The surface we are concerned with belongs to an anti-anti-sigma factor from Streptomyces. The patch covered by the binder is mostly helical, with several leucines, a tryptophan and a methionine among charged and polar side chains.

Here is the target sequence: MSQGRRHLTITTVVDAEECAVLRVAGELDVHAERQFLDESGAVIAAGHRFLVLDLTALRFCDSRGLNCLLALEWLCRRMNGRLLLASLGVRVLHVLLVTRAVDALACFPTVGHALAAVPVEIRPAWPPGGTASADGGMITGADGNGGVSRDGSDSGGDDDGVKTGDTDTRRSYDQ

And here is the starting design, a 65-residue minibinder: MLRFDLEEDERFFEAMLRLFRAFIEKLIKNGLISPDEIPDEFEAFRRNYRILRRIFRGIARRAQR

Structure prediction before any mutation:
Amino acid sequence: MSQGRRHLTITTVVDAEECAVLRVAGELDVHAERQFLDESGAVIAAGHRFLVLDLTALRFCDSRGLNCLLALEWLCRRMNGRLLLASLGVRVLHVLLVTRAVDALACFPTVGHALAAVPVEIRPAWPPGGTASADGGMITGADGNGGVSRDGSDSGGDDDGVKTGDTDTRRSYDQ
Amino acid sequence: MLRFDLEEDERFFEAMLRLFRAFIEKLIKNGLISPDEIPDEFEAFRRNYRILRRIFRGIARRAQR
């Protein structure tokens, strides 16, 4: 029995009503595919139709792992939600880029960026259990008169990289 | 509203299969898999689809209550 070598660990970091953040650590391959689908599917079945995967600690993802991600995206779409991939390491991200899998899988630099794609009405606080302001403000109400909004403006650069999931017209050029 | 519809489910499956086929071709071009692995990759895709389809049907059944 593999005592955690090549083991995939899935940890629920945020459990909001329609949105969850799961940290996925280890290797997503043939040995982990059933576990990944069962555990992630159960999270979606509990109502979390917007599923963010924090992939900071994902060290490996092969064709079987990418298959799992595509299937999970299908499930999220059937739930009228989205699968949102965050913080991919450079090795795994490079595989997604060269294979154009980013055209089918929405990838974001951070969990915070991924959560900006979740409707604001169901978007959980990030990070959980602490000060969520990325601009370092503990300022409530007072900052509201200044109109500082970083989340929308900061995502303005998401069209200068390879983006996916919402560029159907771009797929017509893949041939 | 969530509900299981066989025709709609087949439409989503065919779209995902088309994307997966294109993905496999690019994996081969980049030397990440060999053509000998193609049957196993499609078998895995169909199996994973069936697993998640079962989950979706359960969700849709609860939504119809």
């Amino acid at each position: 029995m593999s005592q955690g070598r090549r083991h995939l660990t899935i940890t629920t970091v945020v459990d909001a009503e329609e949105c969850a953040v799961l940290r996925v650590a280890g290797e997503l391959d043939v040995h982990a595919e059933r576990q990944f689908l069962d555990e992630s599917g159960a999270v979606i079945a509990a109502g979390h139709r917007f599923l963010v995967l924090d992939l900071t600690a994902l060290r490996f993802c092969d064709s079987r792992g990418l298959n799992c991600l595509l299937a999970l995206e299908w499930l999220c779409r059937r739930m009228n939600g989205r699968l949102l991939l965050a913080s991919l390491g450079v090795r795994v991200l490079h595989v997604l880029l060269v294979t154009r899998a980013v055209d089918a899988l929405a990838c974001f630099p951070t969990v915070g960026h991924a959560l900006a794609a979740v409707p604001v009405e169901i978007r959980p606080a990030w990070p959980p259990g602490g000060t969520a302001s990325a601009d370092g403000g503990m300022i409530t109400g007072a900052d509201g008169n200044g109109g500082v909004s970083r989340d929308g403006s900061d995502s303005g650069g998401d069209d200068d990289g390879v983006k996916t999931g919402d560029t159907d017209t771009r797929r017509s050029y893949d041939q | 509203m969530l509900r299981f519809d066989l025709e709609e489910d087949e439409r989503f499956f065919e779209a995902m299969l088309r994307l997966f086929r294109a993905f496999i071709e690019k994996l081969i071009k980049n030397g990440l898999i060999s053509p000998d692995e193609i049957p196993d990759e499609f078998e895995a895709f169909r199996r994973n689809y069936r697993i998640l389809r079962r989950i979706f049907r359960g969700i849709a059944r609860r939504a119809q209550r």

These structures were modelled rather than measured, so please take every effect on binding as a prediction. A script chose mutations in the binder, and each candidate was built from, and compared with, the best design so far, which I'll call the current lead. At the outset, that design could not be placed reliably on the target.

## Candidate 1: R62M

We begin with R62M, which ranked about level with the starting design. Near the end of the binder's second helix, a positive side chain became a flexible, nonpolar one. Neither version had a dependable placement, and the starting design remained the current lead.

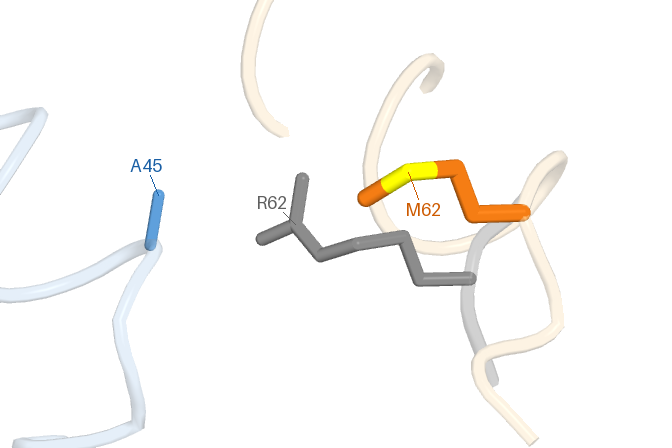
R62M is shown near target A45, with the old side chain gray, the new one orange and the target's residues blue, as in all the close-ups. In every panel, a dashed line is a polar contact in that particular model; a bond that most other predictions lack is treated as absent in the text.

## Candidate 2: L32V and E41M

Together, L32V and E41M came out behind in the prediction. One shortened a nonpolar loop residue, and the other removed a negative charge from the second helix. With the binder's position still uncertain and both mutations made at once, I can't assign the loss to either.

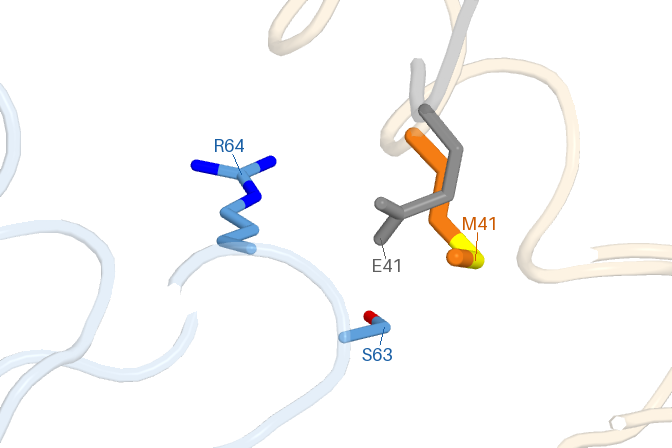
E41M is shown with target S63 and R64.

## Candidate 3: R47D

R47D ranked lower than the current lead. It reversed a charge on the second helix and shortened the side chain considerably. Either change might have mattered, but there were no trustworthy contacts to tell us.

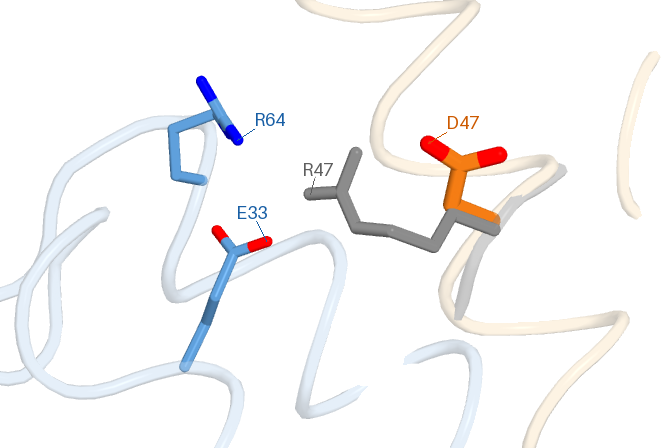
R47D appears alongside target E33 and R64.

## Candidate 4: D9M

Over on the first helix, D9M was expected to hurt binding. Methionine cannot form the salt bridges that aspartate can, although without a settled model of the complex, that explanation remained a guess.

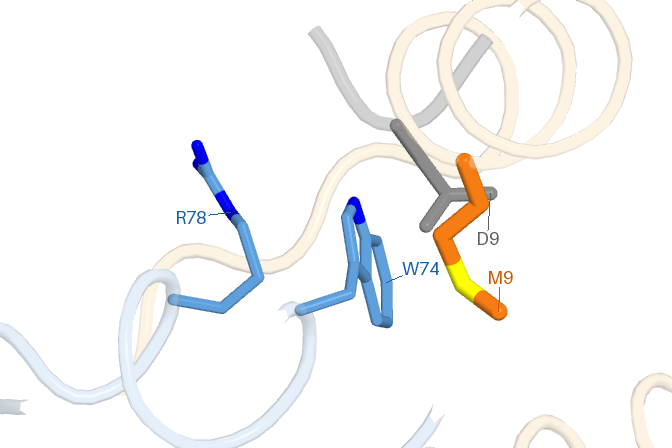
D9M is drawn with target W74 and R78.

## Candidate 5: I55P

I55P was inferior by the score. Proline lacks the backbone hydrogen that helical hydrogen bonding requires, so it may have distorted the binder's second helix. That inference rests on general chemistry, since the interface remained unresolved.

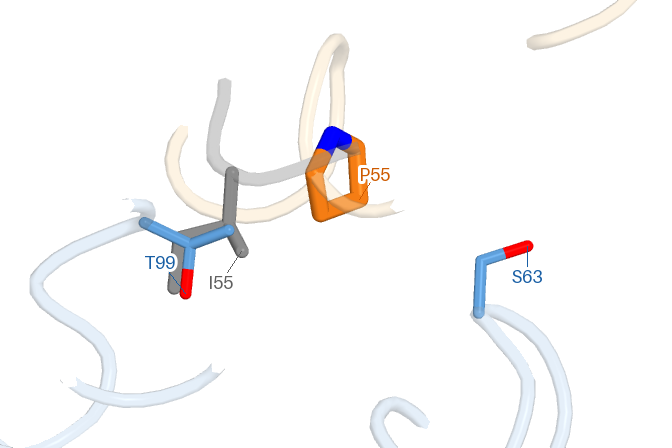
I55P is shown with target S63 and T99, with the old binder laid onto the new pose.

## Candidate 6: A44G and N48V

The pair A44G and N48V ranked lower. Both lay in the second helix, where flexible glycine and branched valine tend to be poor helix formers. A less stable helix was plausible, but no reliable contacts were available to separate their effects.

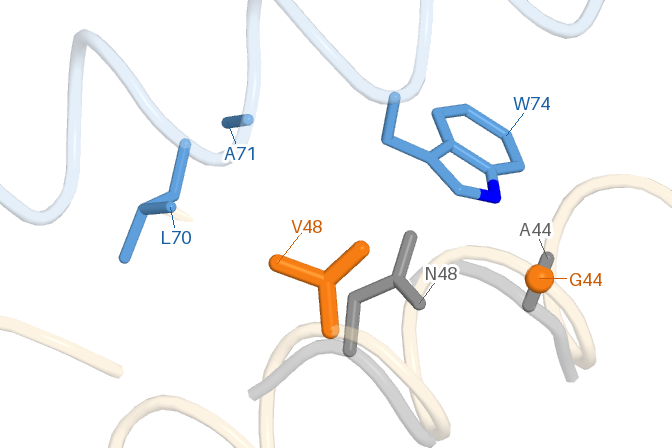
N48V and A44G appear with target L70, A71 and W74, with the old binder superimposed on the new pose.

## Candidate 7: N48Q

N48Q, on its own, came out behind the current lead. Glutamine kept the amide on the second helix and extended it by one carbon. It generally suits helices, so helix stability could hardly explain both losses involving this position, and the uncertain placement offered no alternative.

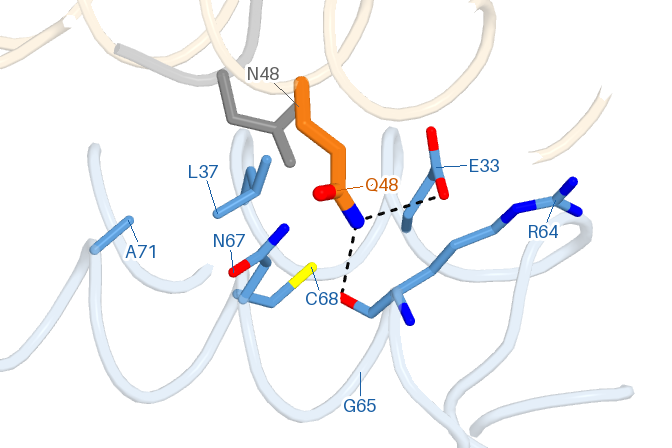
N48Q is drawn among target residues including E33, L37, R64 and N67.

## Candidate 8: L52Q

L52Q was expected to hurt. A hydrophobic side chain on the second helix became polar, perhaps costing some nonpolar packing. The models were too unsure to say whether that happened within the binder or against the target.

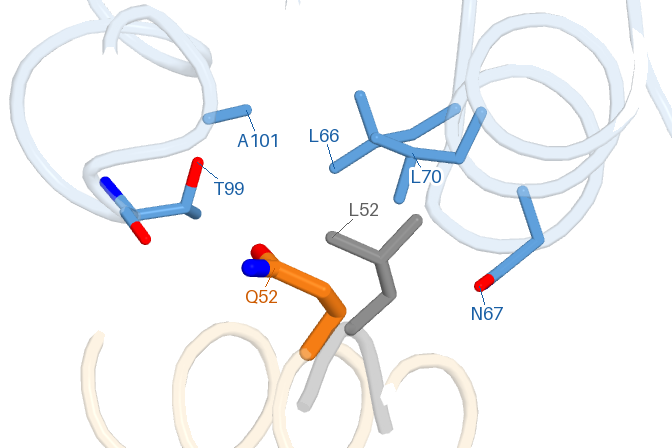
L52Q is shown with target L66, N67, L70, T99 and A101, with the old binder laid onto the new pose.

## Candidate 9: E41D

Next came E41D, which was inferior to the current lead by the score. This second-helix position kept its negative charge but lost one carbon of reach. Length may therefore have mattered, though no target partner could be identified with confidence.

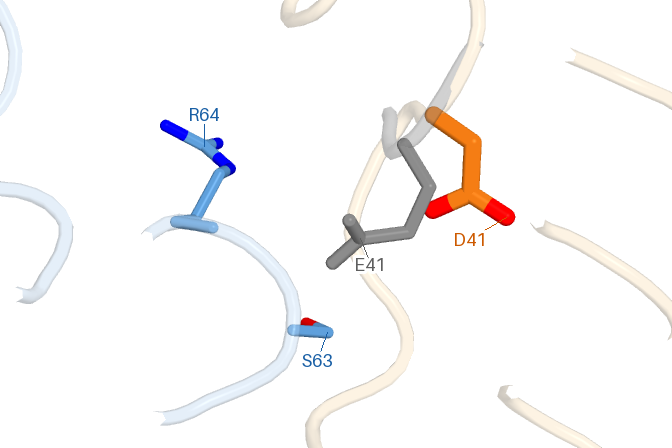
E41D appears beside target S63 and R64.

## Candidate 10: F45S

With F45S, the binder ranked lower. Replacing a large aromatic ring with a small hydroxyl-bearing side chain could have left a packing gap along the second helix. Neither model was firm enough to confirm it.

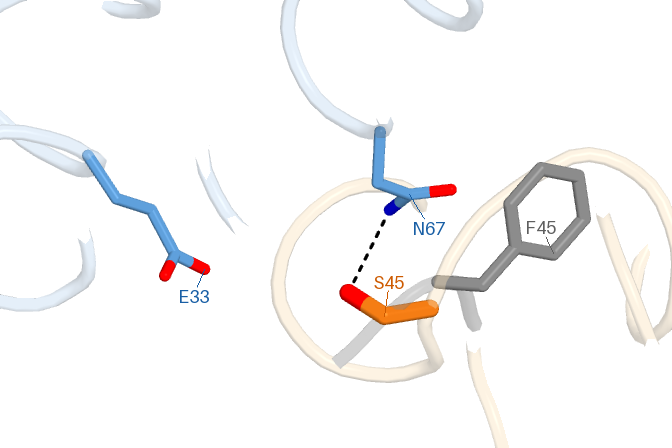
F45S is drawn with target E33 and N67.

## Candidate 11: K26S and F45T

K26S combined with F45T came out behind in the prediction. The first helix lost a positive charge, and the second again lost its ring at position 45. That fitted a need for bulk there, but the paired mutation and unresolved interface left the cause open. The starting design was still the current lead.

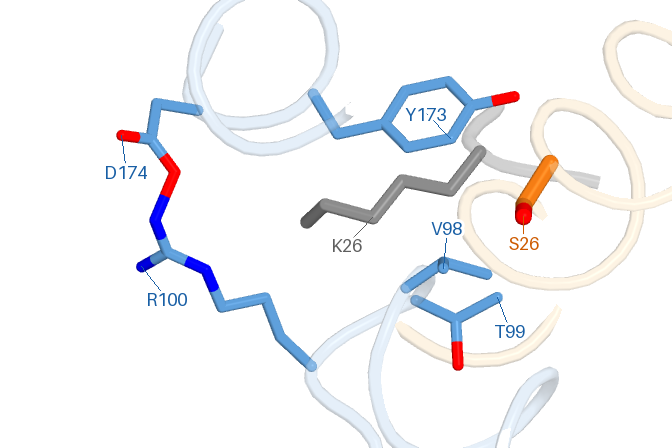
K26S is shown with target residues including V98, T99 and R100.

## Candidate 12: E25R and I51R

E25R and I51R together ranked far higher. Where the starting design had no dependable placement, we now had contacts to read. On the binder's second helix, R51 formed a salt bridge with target D38 and lay against target L37 and R34, despite sharing the latter's positive charge. Arginine suits such a mixed site because its hydrocarbon stem can pack while its tip pairs with an acid.

R25, on the binder's first helix, made no consistent target contact. It is tempting to credit position 51, but neither mutation was tested alone. Both were carried forward in the new current lead.

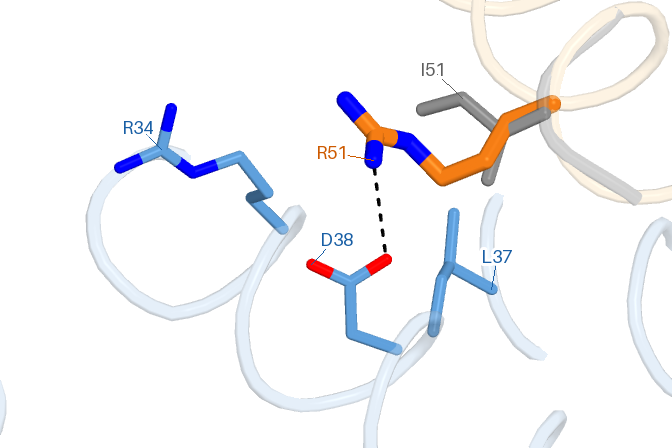
I51R appears with target R34, L37 and D38.

## Candidate 13: F23K and R51E

F23K with R51E was expected to hurt badly. In the current lead, F23 on the first helix rested against target L66, L70, T99 and A101, while binder R51 paired with target D38. After the mutations, the binder could no longer be placed reliably. Putting an acid opposite that aspartate could have turned attraction into repulsion, although the lysine's share of the loss was unknown.

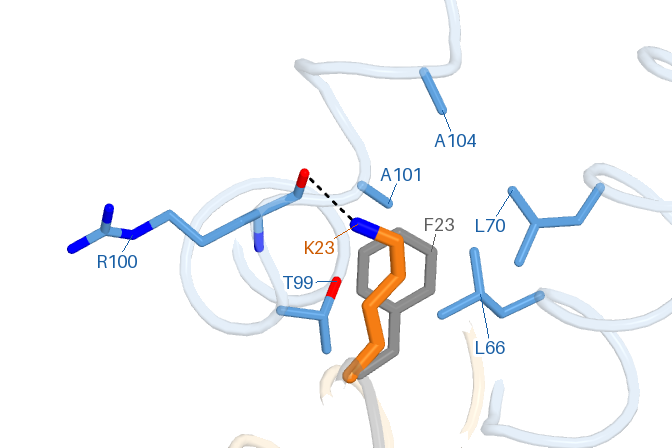
F23K is drawn among target residues including L66, L70, T99 and A101.

## Candidate 14: L2V and E41D

L2V and E41D came out far behind the current lead. Binder L2, in a loop, had touched target M79, and binder E41 had made a hydrogen bond to target S63 and a salt bridge with target R64. With both side chains shortened, no convincing arrangement remained. E41D alone had already ranked lower in the starting design, which suggested that glutamate's reach mattered, without ruling out a cost from L2V.

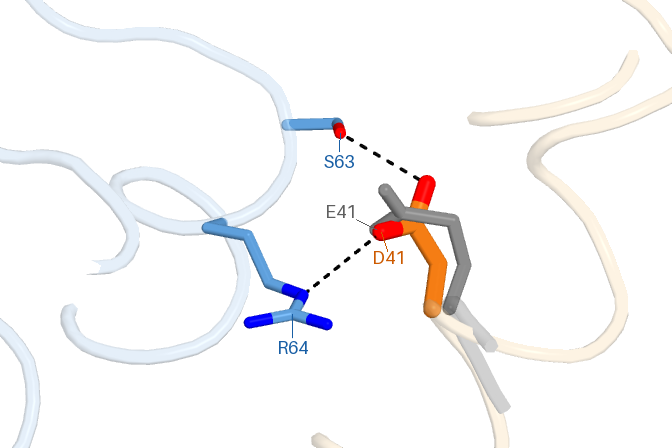
E41D is shown with target S63 and R64.

## Candidate 15: L52R

L52R was far inferior by the score. From the second helix, the leucine had nestled among target L37, A71, L72, W74 and L75, a thoroughly hydrophobic group. With arginine there, the binder's placement became uncertain. Burying a charge is costly, and since polar glutamine had also fallen behind at this position, I would infer a preference for a nonpolar side chain.

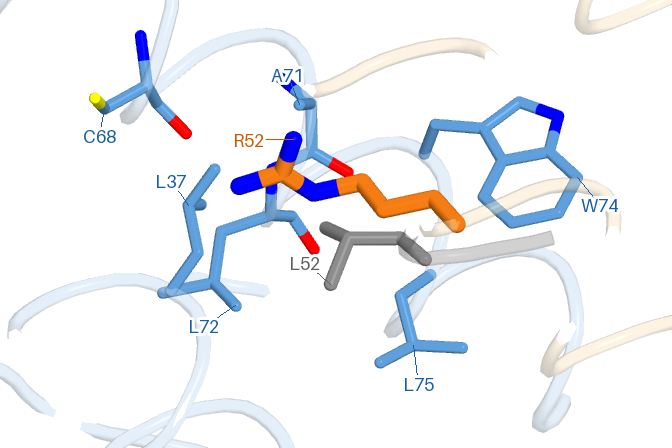
L52R appears with target L37, C68, A71, L72, W74 and L75, with the variant laid onto the earlier design's pose.

## Candidate 16: I33T and Y49S

The combination of I33T and Y49S ranked far lower. Binder I33, in a loop, had only grazed target S63, whereas Y49 on the second helix had leaned against target W74. The mutated binder had no well-defined position. Losing contact between two aromatic side chains was a reasonable explanation, but the loop mutation might also have disturbed the binder's shape.

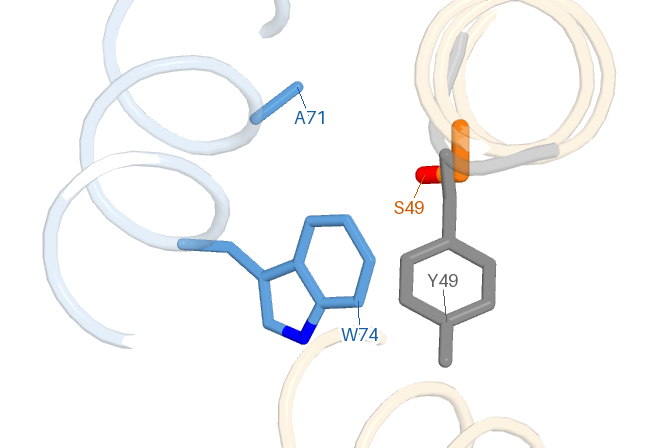
Y49S is drawn beside target A71 and W74.

## Candidate 17: K26R

K26R came out ahead in the prediction. The lysine, on the first helix, had rested against target T99 and R100. Arginine kept both contacts and added a hydrogen bond to the backbone of target T99, although its charge lay close to that of target R100. Its broader tip, with more hydrogen-bond donors, may have outweighed that repulsion. K26R joined E25R and I51R in the current lead.

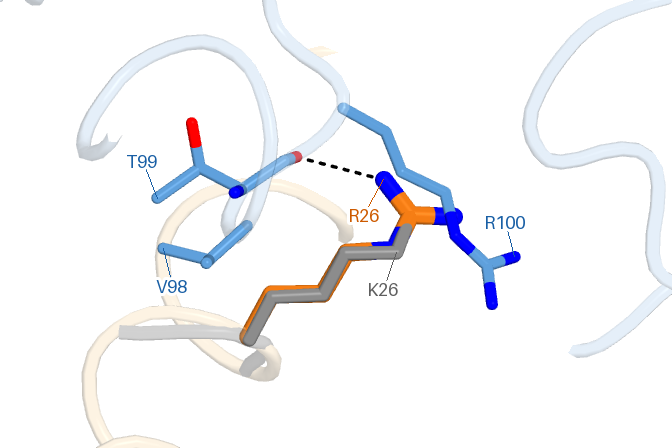
K26R is shown with target V98, T99 and R100, with the old binder superimposed on the new pose.

## Candidate 18: F23R

F23R was superior by the score. In the current lead, this first-helix phenylalanine touched target L66 and A101, while the arginine replacing it lay against target L66 and L70. Elsewhere, binder M16 lost contact with target L70, and binder F20 lost contact with target N67 and L70.

Arginine's long stem may have supplied enough packing, but the contacts did not clearly explain the gain. The mutation was carried forward. It also showed that a positive charge could be tolerated here, making R51E the likelier source of the loss in candidate 13.

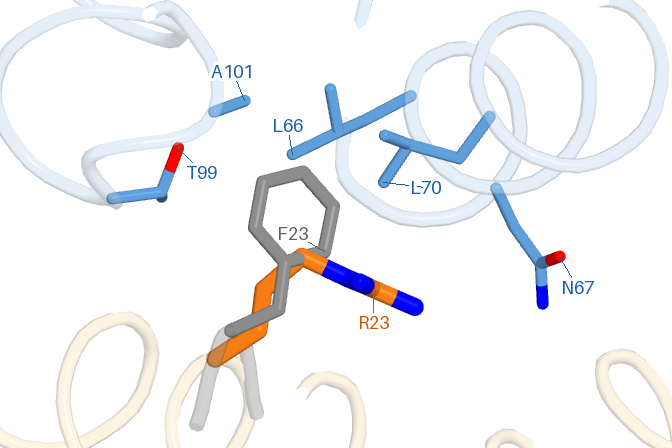
F23R appears with target L66, N67, L70, T99 and A101.

## Candidate 19: R21E

R21E ranked far lower than the current lead. The arginine, on the first helix, had no persistent target contact, yet with glutamate the binder lost its reliable placement. Direct contacts could not explain this. Reversing the charge may have altered the binder's internal interactions or overall electrostatics, and the mutation was dropped.

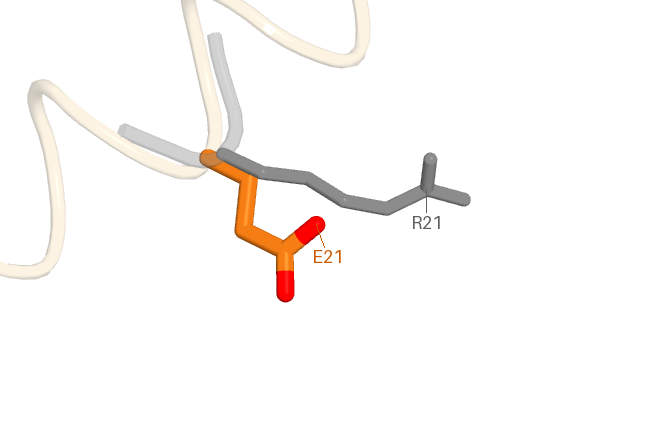
R21E is shown with no target residue close enough to be drawn.

## What the predictions favored

The best design overall was candidate 18, carrying F23R, E25R, K26R and I51R. It ranked far higher than the start and had a confidently predicted interface.

Here is its sequence: MLRFDLEEDERFFEAMLRLFRARIRRLIKNGLISPDEIPDEFEAFRRNYRRLRRIFRGIARRAQR

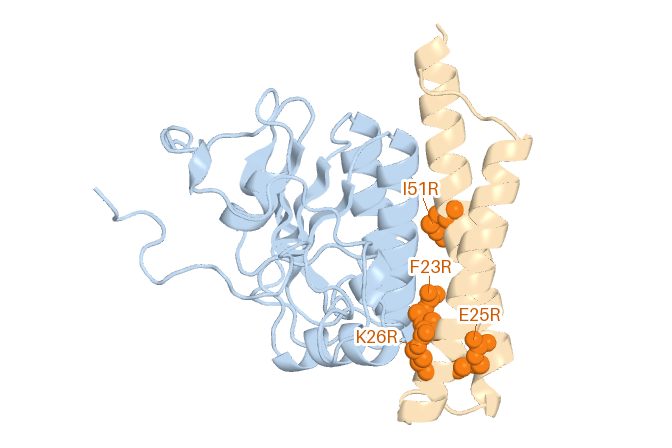
The whole final complex is shown with the target pale blue, the binder pale orange and the side chains that differ from the start as orange spheres.

So what did this target want from a binder? The predictions favored a hydrophobic center, with binder L52 among target L37, A71, L72, W74 and L75. Binder F12, M16, Y49 and F56 also gathered around target W74, while binder L2, F56 and I59 covered target M79, though most of these positions were never varied.

Around that center, they favored complementary charges: binder R51 with target D38, binder E41 with target R64, binder R47 with target E33, and binder D9 with target R78. Arginine was also preferred at binder position 23, against target L66 and L70, and at position 26, against target T99 and R100. The backbone hydrogen bond from binder R26 was absent in the final model, so I would not treat it as a requirement.

The predictions argued against a polar or charged residue at binder position 52, a shorter acid at 41, proline at 55, and removing the charges that formed salt bridges. More tentatively, they favored keeping binder N48 and the aromatic rings at 45 and 49. They also disfavored glutamate at binder position 21, even though the arginine there made no lasting contact with the target.